Mutating a minibinder against an archaeal PRC-barrel domain-containing protein

Target sequence: MVKYIAAEELVGKEVVTNDGFDLGKFLDAEINEVTGKLTAMIIDANADSEFVNKLDIKDGKLKINYNSVLAVNDFIVVDRKSL

Starting binder sequence: NNNGEETEEELAVKKGNIPKERMLKTIDNQINELEKAEKEADDEERELIEEVIQELKDLKKAVESLSEKTALIIYRFEFRRALKKIIKFPFANQ

Predicted complex (target, then binder):
């Protein structure tokens, strides 16, 4: 189910793909100031991850489209195919 | 847009200028959305939603009373801060 939470509560939560690749840790959310919509999350990228080395990393950070998020529980789970 | 051409307002937004009318409309839209969500929220969510609604109402008053330049500075900081308190994520159902 969809639930409201403060981004601050997610800081440091591990982010993984639905097929088990570790992407890193949640740092922040990006919001479009014009629309008020959540557009992306910013991840402190796990440089040790083989999968992460294939992604577009800037200054040690990954930017993941919000629509890629599948579930939040002990981990933030993202759709591998959206990456 | 019907013809793919950008309006004057859309071009200003692309350059990082947000007119006061747009700021106020976006704040109002968020308040309305949260007021609807409040009715369906559990106790924990409702407390969070109420806090953010009040912050947005306070921000609206500030934007209304300030010059466009000063309002934009306050809006960029306070609107983002408020909305980061109330992001929607799909939580696993227990």

All structures and binding effects described here are predicted by computation, and none is an experimental finding.

Variant 1. With aspartate in place of Glu45 and isoleucine in place of Lys85, the binder ranks lower. Originally, Glu45 lies against target Lys3 and hydrogen-bonds to the backbone of target Tyr4, which a shorter acid may struggle to reach. No reliable complex emerges to test this, and the starting sequence remains the working design.

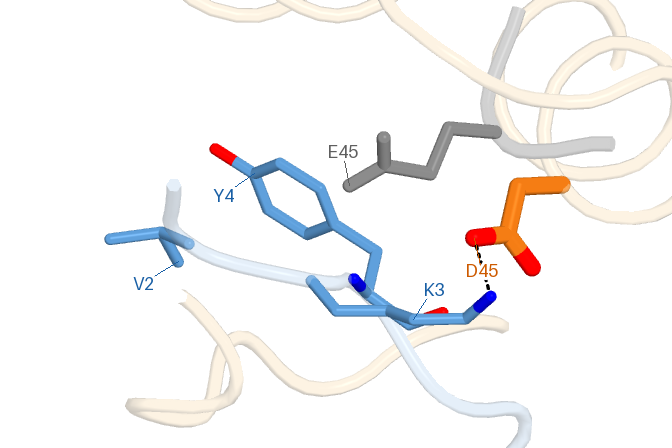
Aspartate (new, orange) in place of binder Glu45 (old, gray), with target Val2, Lys3 and Tyr4 in blue. In every panel, a dashed line is a polar contact in that particular model; the text follows the consensus of the predictions, so the two can differ.

Variant 2. Leucine in place of Phe79 and alanine in place of Ile86 are predicted to boost binding greatly. Leu79 keeps target Glu33 but leaves Gly36, and Ala86 only grazes target Tyr4. Binder Gln30 and Arg80 gain hydrogen bonds to the target backbone at Thr35 and Ile31, so the smaller side chains may let the helices settle better. This becomes the working design.

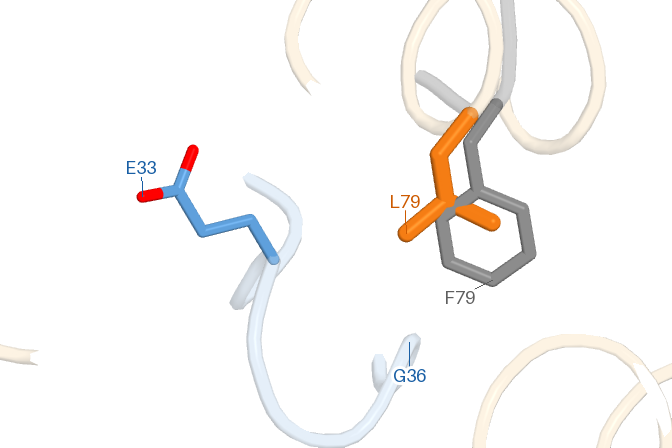
Leucine in place of Phe79, with target Glu33 and Gly36.

Variant 3. Predicted affinity is lower with glycine in place of Arg22 and lysine in place of Leu79. Lys79 adds hydrogen bonds to the target backbone at Glu33 and Val34, but binder positions 22 and 26 lose theirs to Val34. Glycine may also loosen its helix.

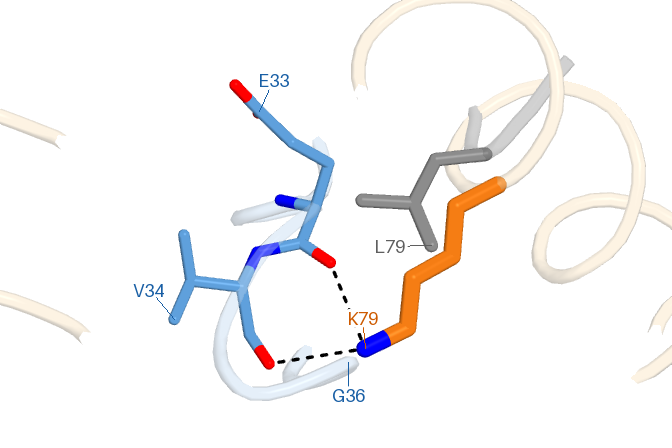
Lysine in place of Leu79, with target Glu33, Val34 and Gly36.

Variant 4. Isoleucine in place of Glu45 and phenylalanine in place of Leu83 are predicted to weaken binding sharply. Leu83 normally rests against target Ile31 and Gly36. Without a dependable structure, the effect of a ring there cannot be separated from the loss of Glu45.

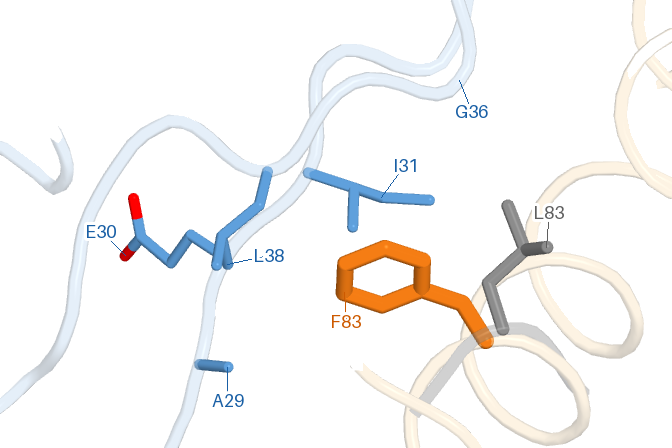
Phenylalanine in place of Leu83, with target Ile31, Gly36 and Leu38.

Variant 5. With lysine in place of Arg80 and leucine in place of Ile87, the design ranks higher. Lys80 keeps the salt bridge to target Glu33 but drops the hydrogen bond to Ile31. On the binder's strand, Leu87 retains its backbone bond to target Ile5 while its side chain trades Ile5 for Ala29 and Leu38, perhaps fitting that hydrophobic patch better. Both mutations enter the working design.

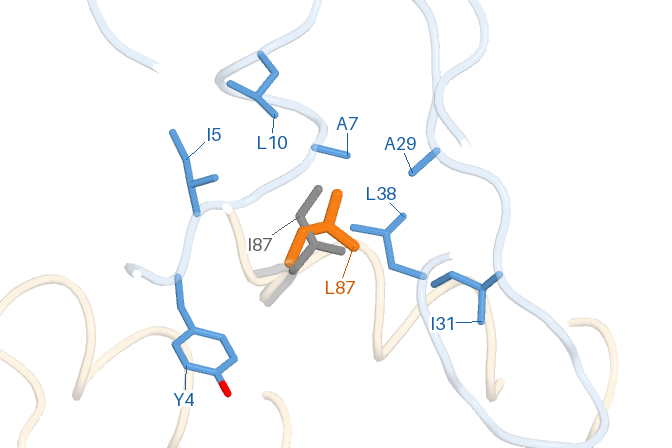
Leucine in place of Ile87, with target Ile5, Ala7, Ala29 and Leu38.

Variant 6. Tryptophan in place of Glu45 and arginine in place of Lys84 give a much lower predicted affinity. Arg84 preserves the links to target Ala7 and Asp28, whereas Trp45 loses target Lys3 and the hydrogen bond to Tyr4. Binder Leu48 also leaves target Ile5, and the salt bridge from Lys80 to target Glu33 breaks.

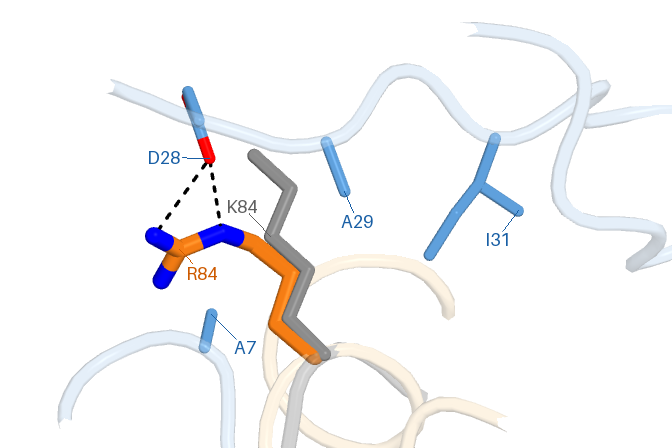
Arginine in place of Lys84, with target Ala7 and Asp28.

Variant 7. A design with lysine in place of Glu45 and glutamine in place of Ala86 ranks far lower. Both new residues touch target Tyr4, and position 45 still bonds to its backbone, but binder Leu48 and Ile49 lose target Ile5 and Tyr4. A positive charge near target Lys3 may displace this helix.

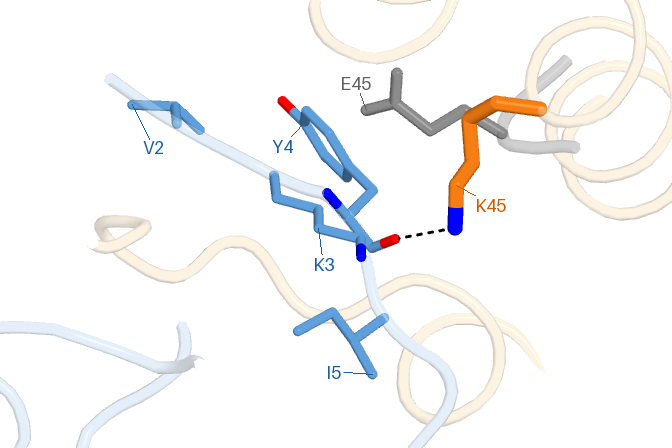
Lysine in place of Glu45, with target Lys3, Tyr4 and Ile5.

Variant 8. Alanine in place of Glu45 and methionine in place of Leu87 are predicted to diminish binding. Met87 reproduces leucine's contacts, while Ala45 makes no lasting contact and target Ile5 loses binder Leu48 and Phe91. This suggests position 45 is responsible, without isolating it.

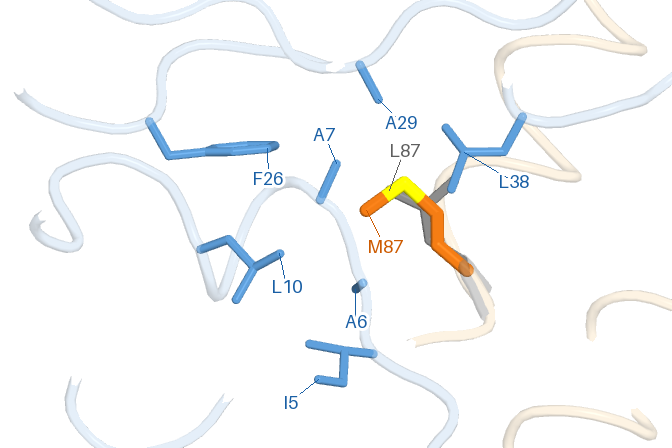
Methionine in place of Leu87, with target Ala7, Ala29 and Leu38.

Variant 9. Serine in place of Gln54 and arginine in place of Lys80 leave predicted affinity essentially unchanged. Position 54 has no persistent target contact, and either basic residue at 80 pairs with target Glu33. This hints that Leu87 drove the gain in variant 5. The working design stays as it is.

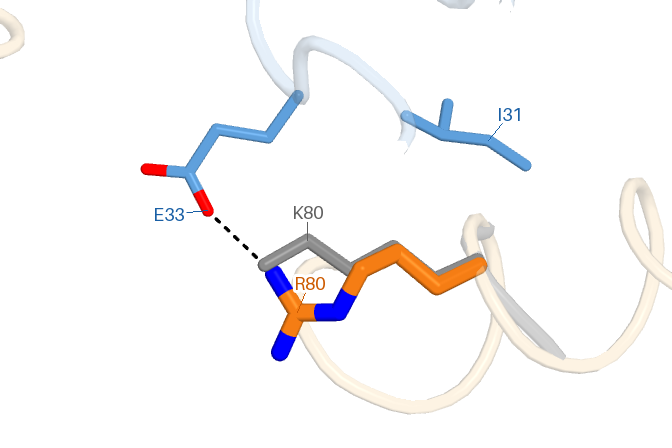
Arginine in place of Lys80, with target Ile31 and Glu33.

Variant 10. With isoleucine in place of Val13 and lysine in place of Leu79, the binder ranks much lower. Beforehand, Leu79 touches target Glu33 and Val13 has no steady partner. The new complex is too uncertain to interpret, although both variants carrying Lys79 have now lost ground.

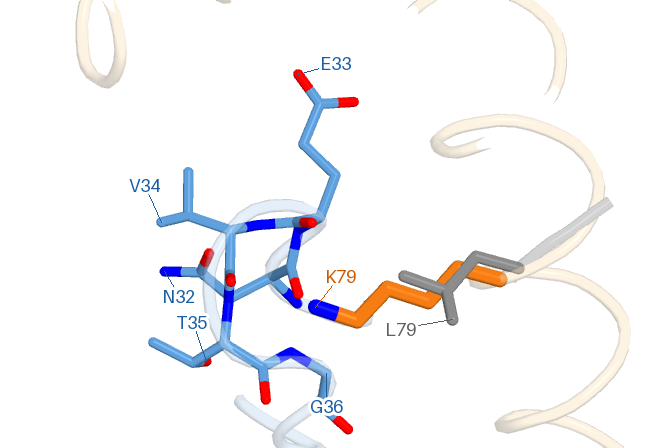
Lysine in place of Leu79, overlaid on the earlier design's pose, with target Glu33, Val34 and Gly36.

Variant 11. Asparagine in place of Lys88 and aspartate in place of Pro90 are predicted to weaken binding greatly. Position 88 loses target Val2 and its hydrogen bond to Tyr66. Asp90 touches target Val2, abandoning Val69, Leu70 and the backbone bond to Val72. Binder Ala92 loses its bond to Val72 too, suggesting that the strand's end comes unpaired.

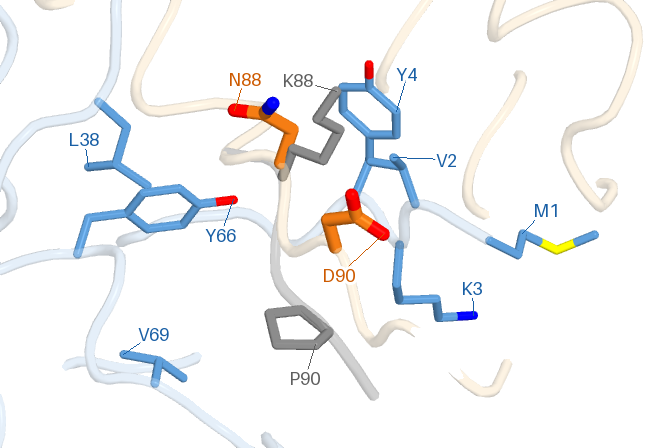
Asparagine in place of Lys88 and aspartate in place of Pro90, with target Val2, Tyr4, Tyr66 and Val69.

Variant 12. Predicted affinity is far lower with tryptophan in place of Leu79 and histidine in place of Phe89. In the working design, Phe89 nestles among target Leu10, Leu38, Met41, Tyr66, Val69 and Val72. Polar histidine probably suits this pocket poorly, but no trustworthy pose is available, and tryptophan's bulk beside target Glu33 could also matter.

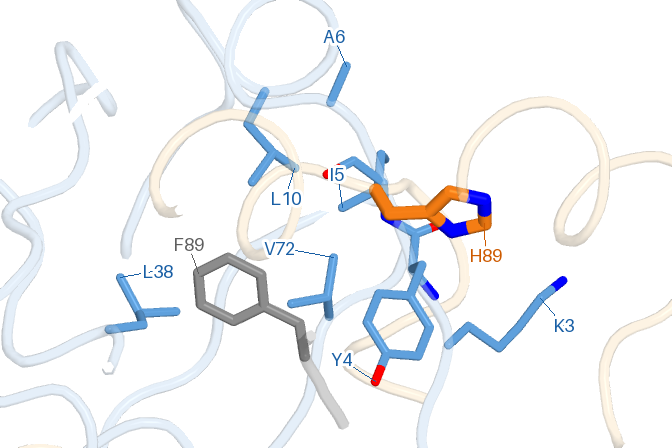
Histidine in place of Phe89, overlaid on the earlier design's pose, with target Leu10, Leu38 and Val72.

Variant 13. Combining alanine in place of Leu83 with aspartate in place of Pro90 is predicted to diminish binding severely. Ala83 still reaches target Ile31 and Gly36, while Asp90 again exchanges target Val69, Leu70 and Val72 for Val2. A carboxylate seems ill suited to that nonpolar stretch.

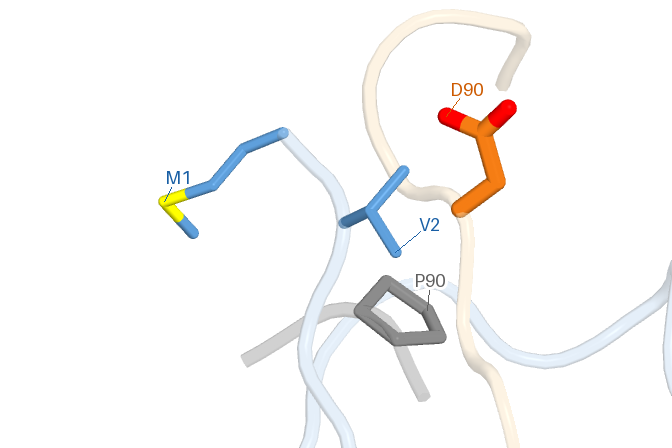
Aspartate in place of Pro90, with target Met1 and Val2 and the old binder overlaid on the new pose.

Variant 14. With asparagine in place of Gln30 and isoleucine in place of Ala92, the design ranks lower. The shorter Asn30 keeps the hydrogen bond to target Thr35 but misses Gly36. Ile92 touches target Ala71 instead of Asn73 and gives up the backbone bond to Val72. Either loss could contribute.

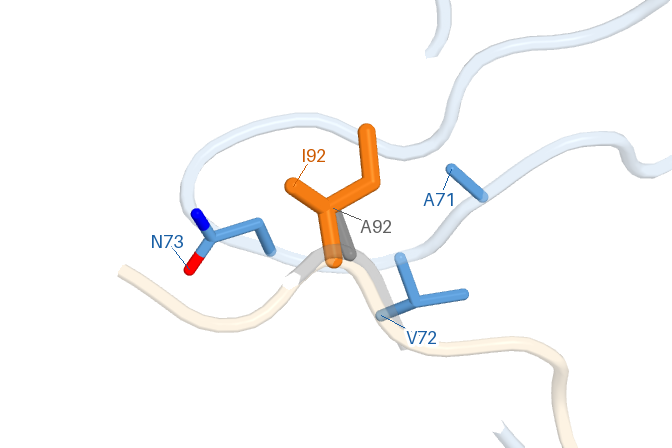
Isoleucine in place of Ala92, with target Ala71, Val72 and Asn73.

Variant 15. Arginine in place of Glu45 and phenylalanine in place of Leu83 yield a far lower predicted affinity. Arg45 finds a salt bridge with target Glu9 but leaves Lys3, and binder Leu48 again loses target Ile5. Phe83 keeps leucine's partners, yet binder Gln30 separates from target Thr35 and Gly36, possibly crowded out by the ring.

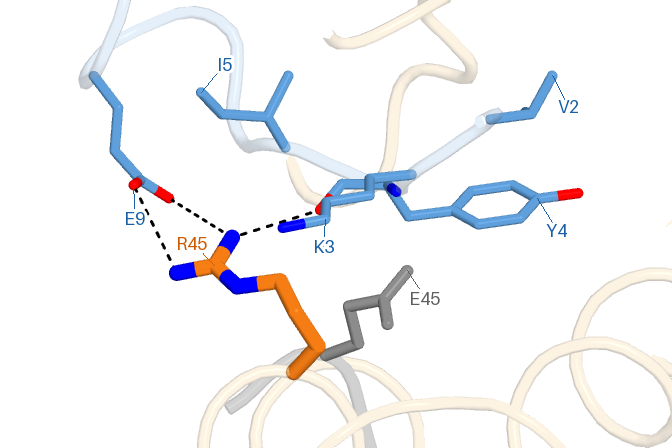
Arginine in place of Glu45, with target Lys3, Tyr4 and Glu9.

Variant 16. Tyrosine in place of Ala12 and proline in place of Lys88 are predicted to strengthen binding. Tyr12 has no stable target contact. Pro88 loses target Val2 but keeps Tyr4 and the hydrogen bond to Tyr66, and binder Pro90 gains target Ala71. These small shifts do not clearly explain the gain, though proline may hold the backbone near its bound shape. The working design takes both mutations.

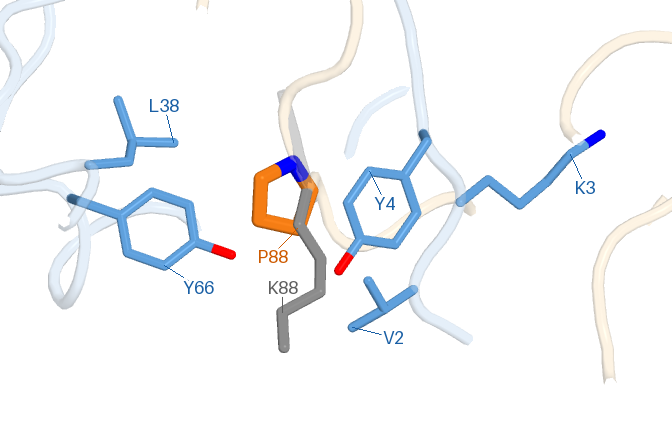
Proline in place of Lys88, with target Val2, Tyr4 and Tyr66.

Variant 17. The binder with isoleucine in place of Asn17 and aspartate in place of Pro90 ranks lower. Loop position 17 has no lasting target contact either way. Asp90 once more leaves target Val69 through Val72 for Val2, and binder Phe91 loses target Ile5 and its backbone bond to Met1.

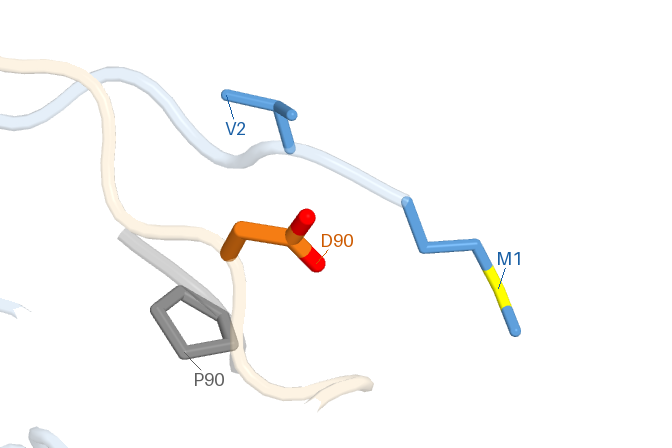
Aspartate in place of Pro90, with target Met1 and Val2 and the old binder superimposed on the new pose.

The best design is variant 16, which ranks far higher than the start and carries Tyr12, Leu79, Lys80, Ala86, Leu87 and Pro88.

Final binder sequence: NNNGEETEEELYVKKGNIPKERMLKTIDNQINELEKAEKEADDEERELIEEVIQELKDLKKAVESLSEKTALIIYRFELKRALKKALPFPFANQ

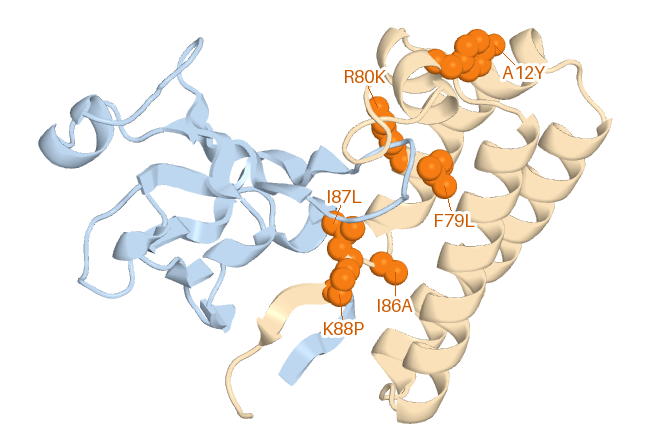
The final complex, with the target pale blue, the binder pale orange and the changed side chains as orange spheres.

The predictions favor a binder whose residues 87 to 92 pair backbone to backbone with the target's N-terminal strand and Val72. This segment does best with nonpolar side chains: leucine at 87 toward target Ala7 and Leu38, phenylalanine at 89 in the hydrophobic pocket, prolines at 88 and 90, and a small residue at 92. On the helices, they favor glutamate at 45 beside target Lys3 and Tyr4, lysine or arginine at 80 opposite target Glu33, and leucines at 79 and 83, with Arg22 and Gln30 holding the target loop from Val34 to Gly36. Alanine suits binder loop position 86.

The changes to avoid are replacing Glu45, or placing aspartate at 90, histidine at 89, lysine at 79 or phenylalanine at 83. Because mutations always come in pairs here, each preference is an inference, best supported where the pattern repeats, at Glu45 and Pro90.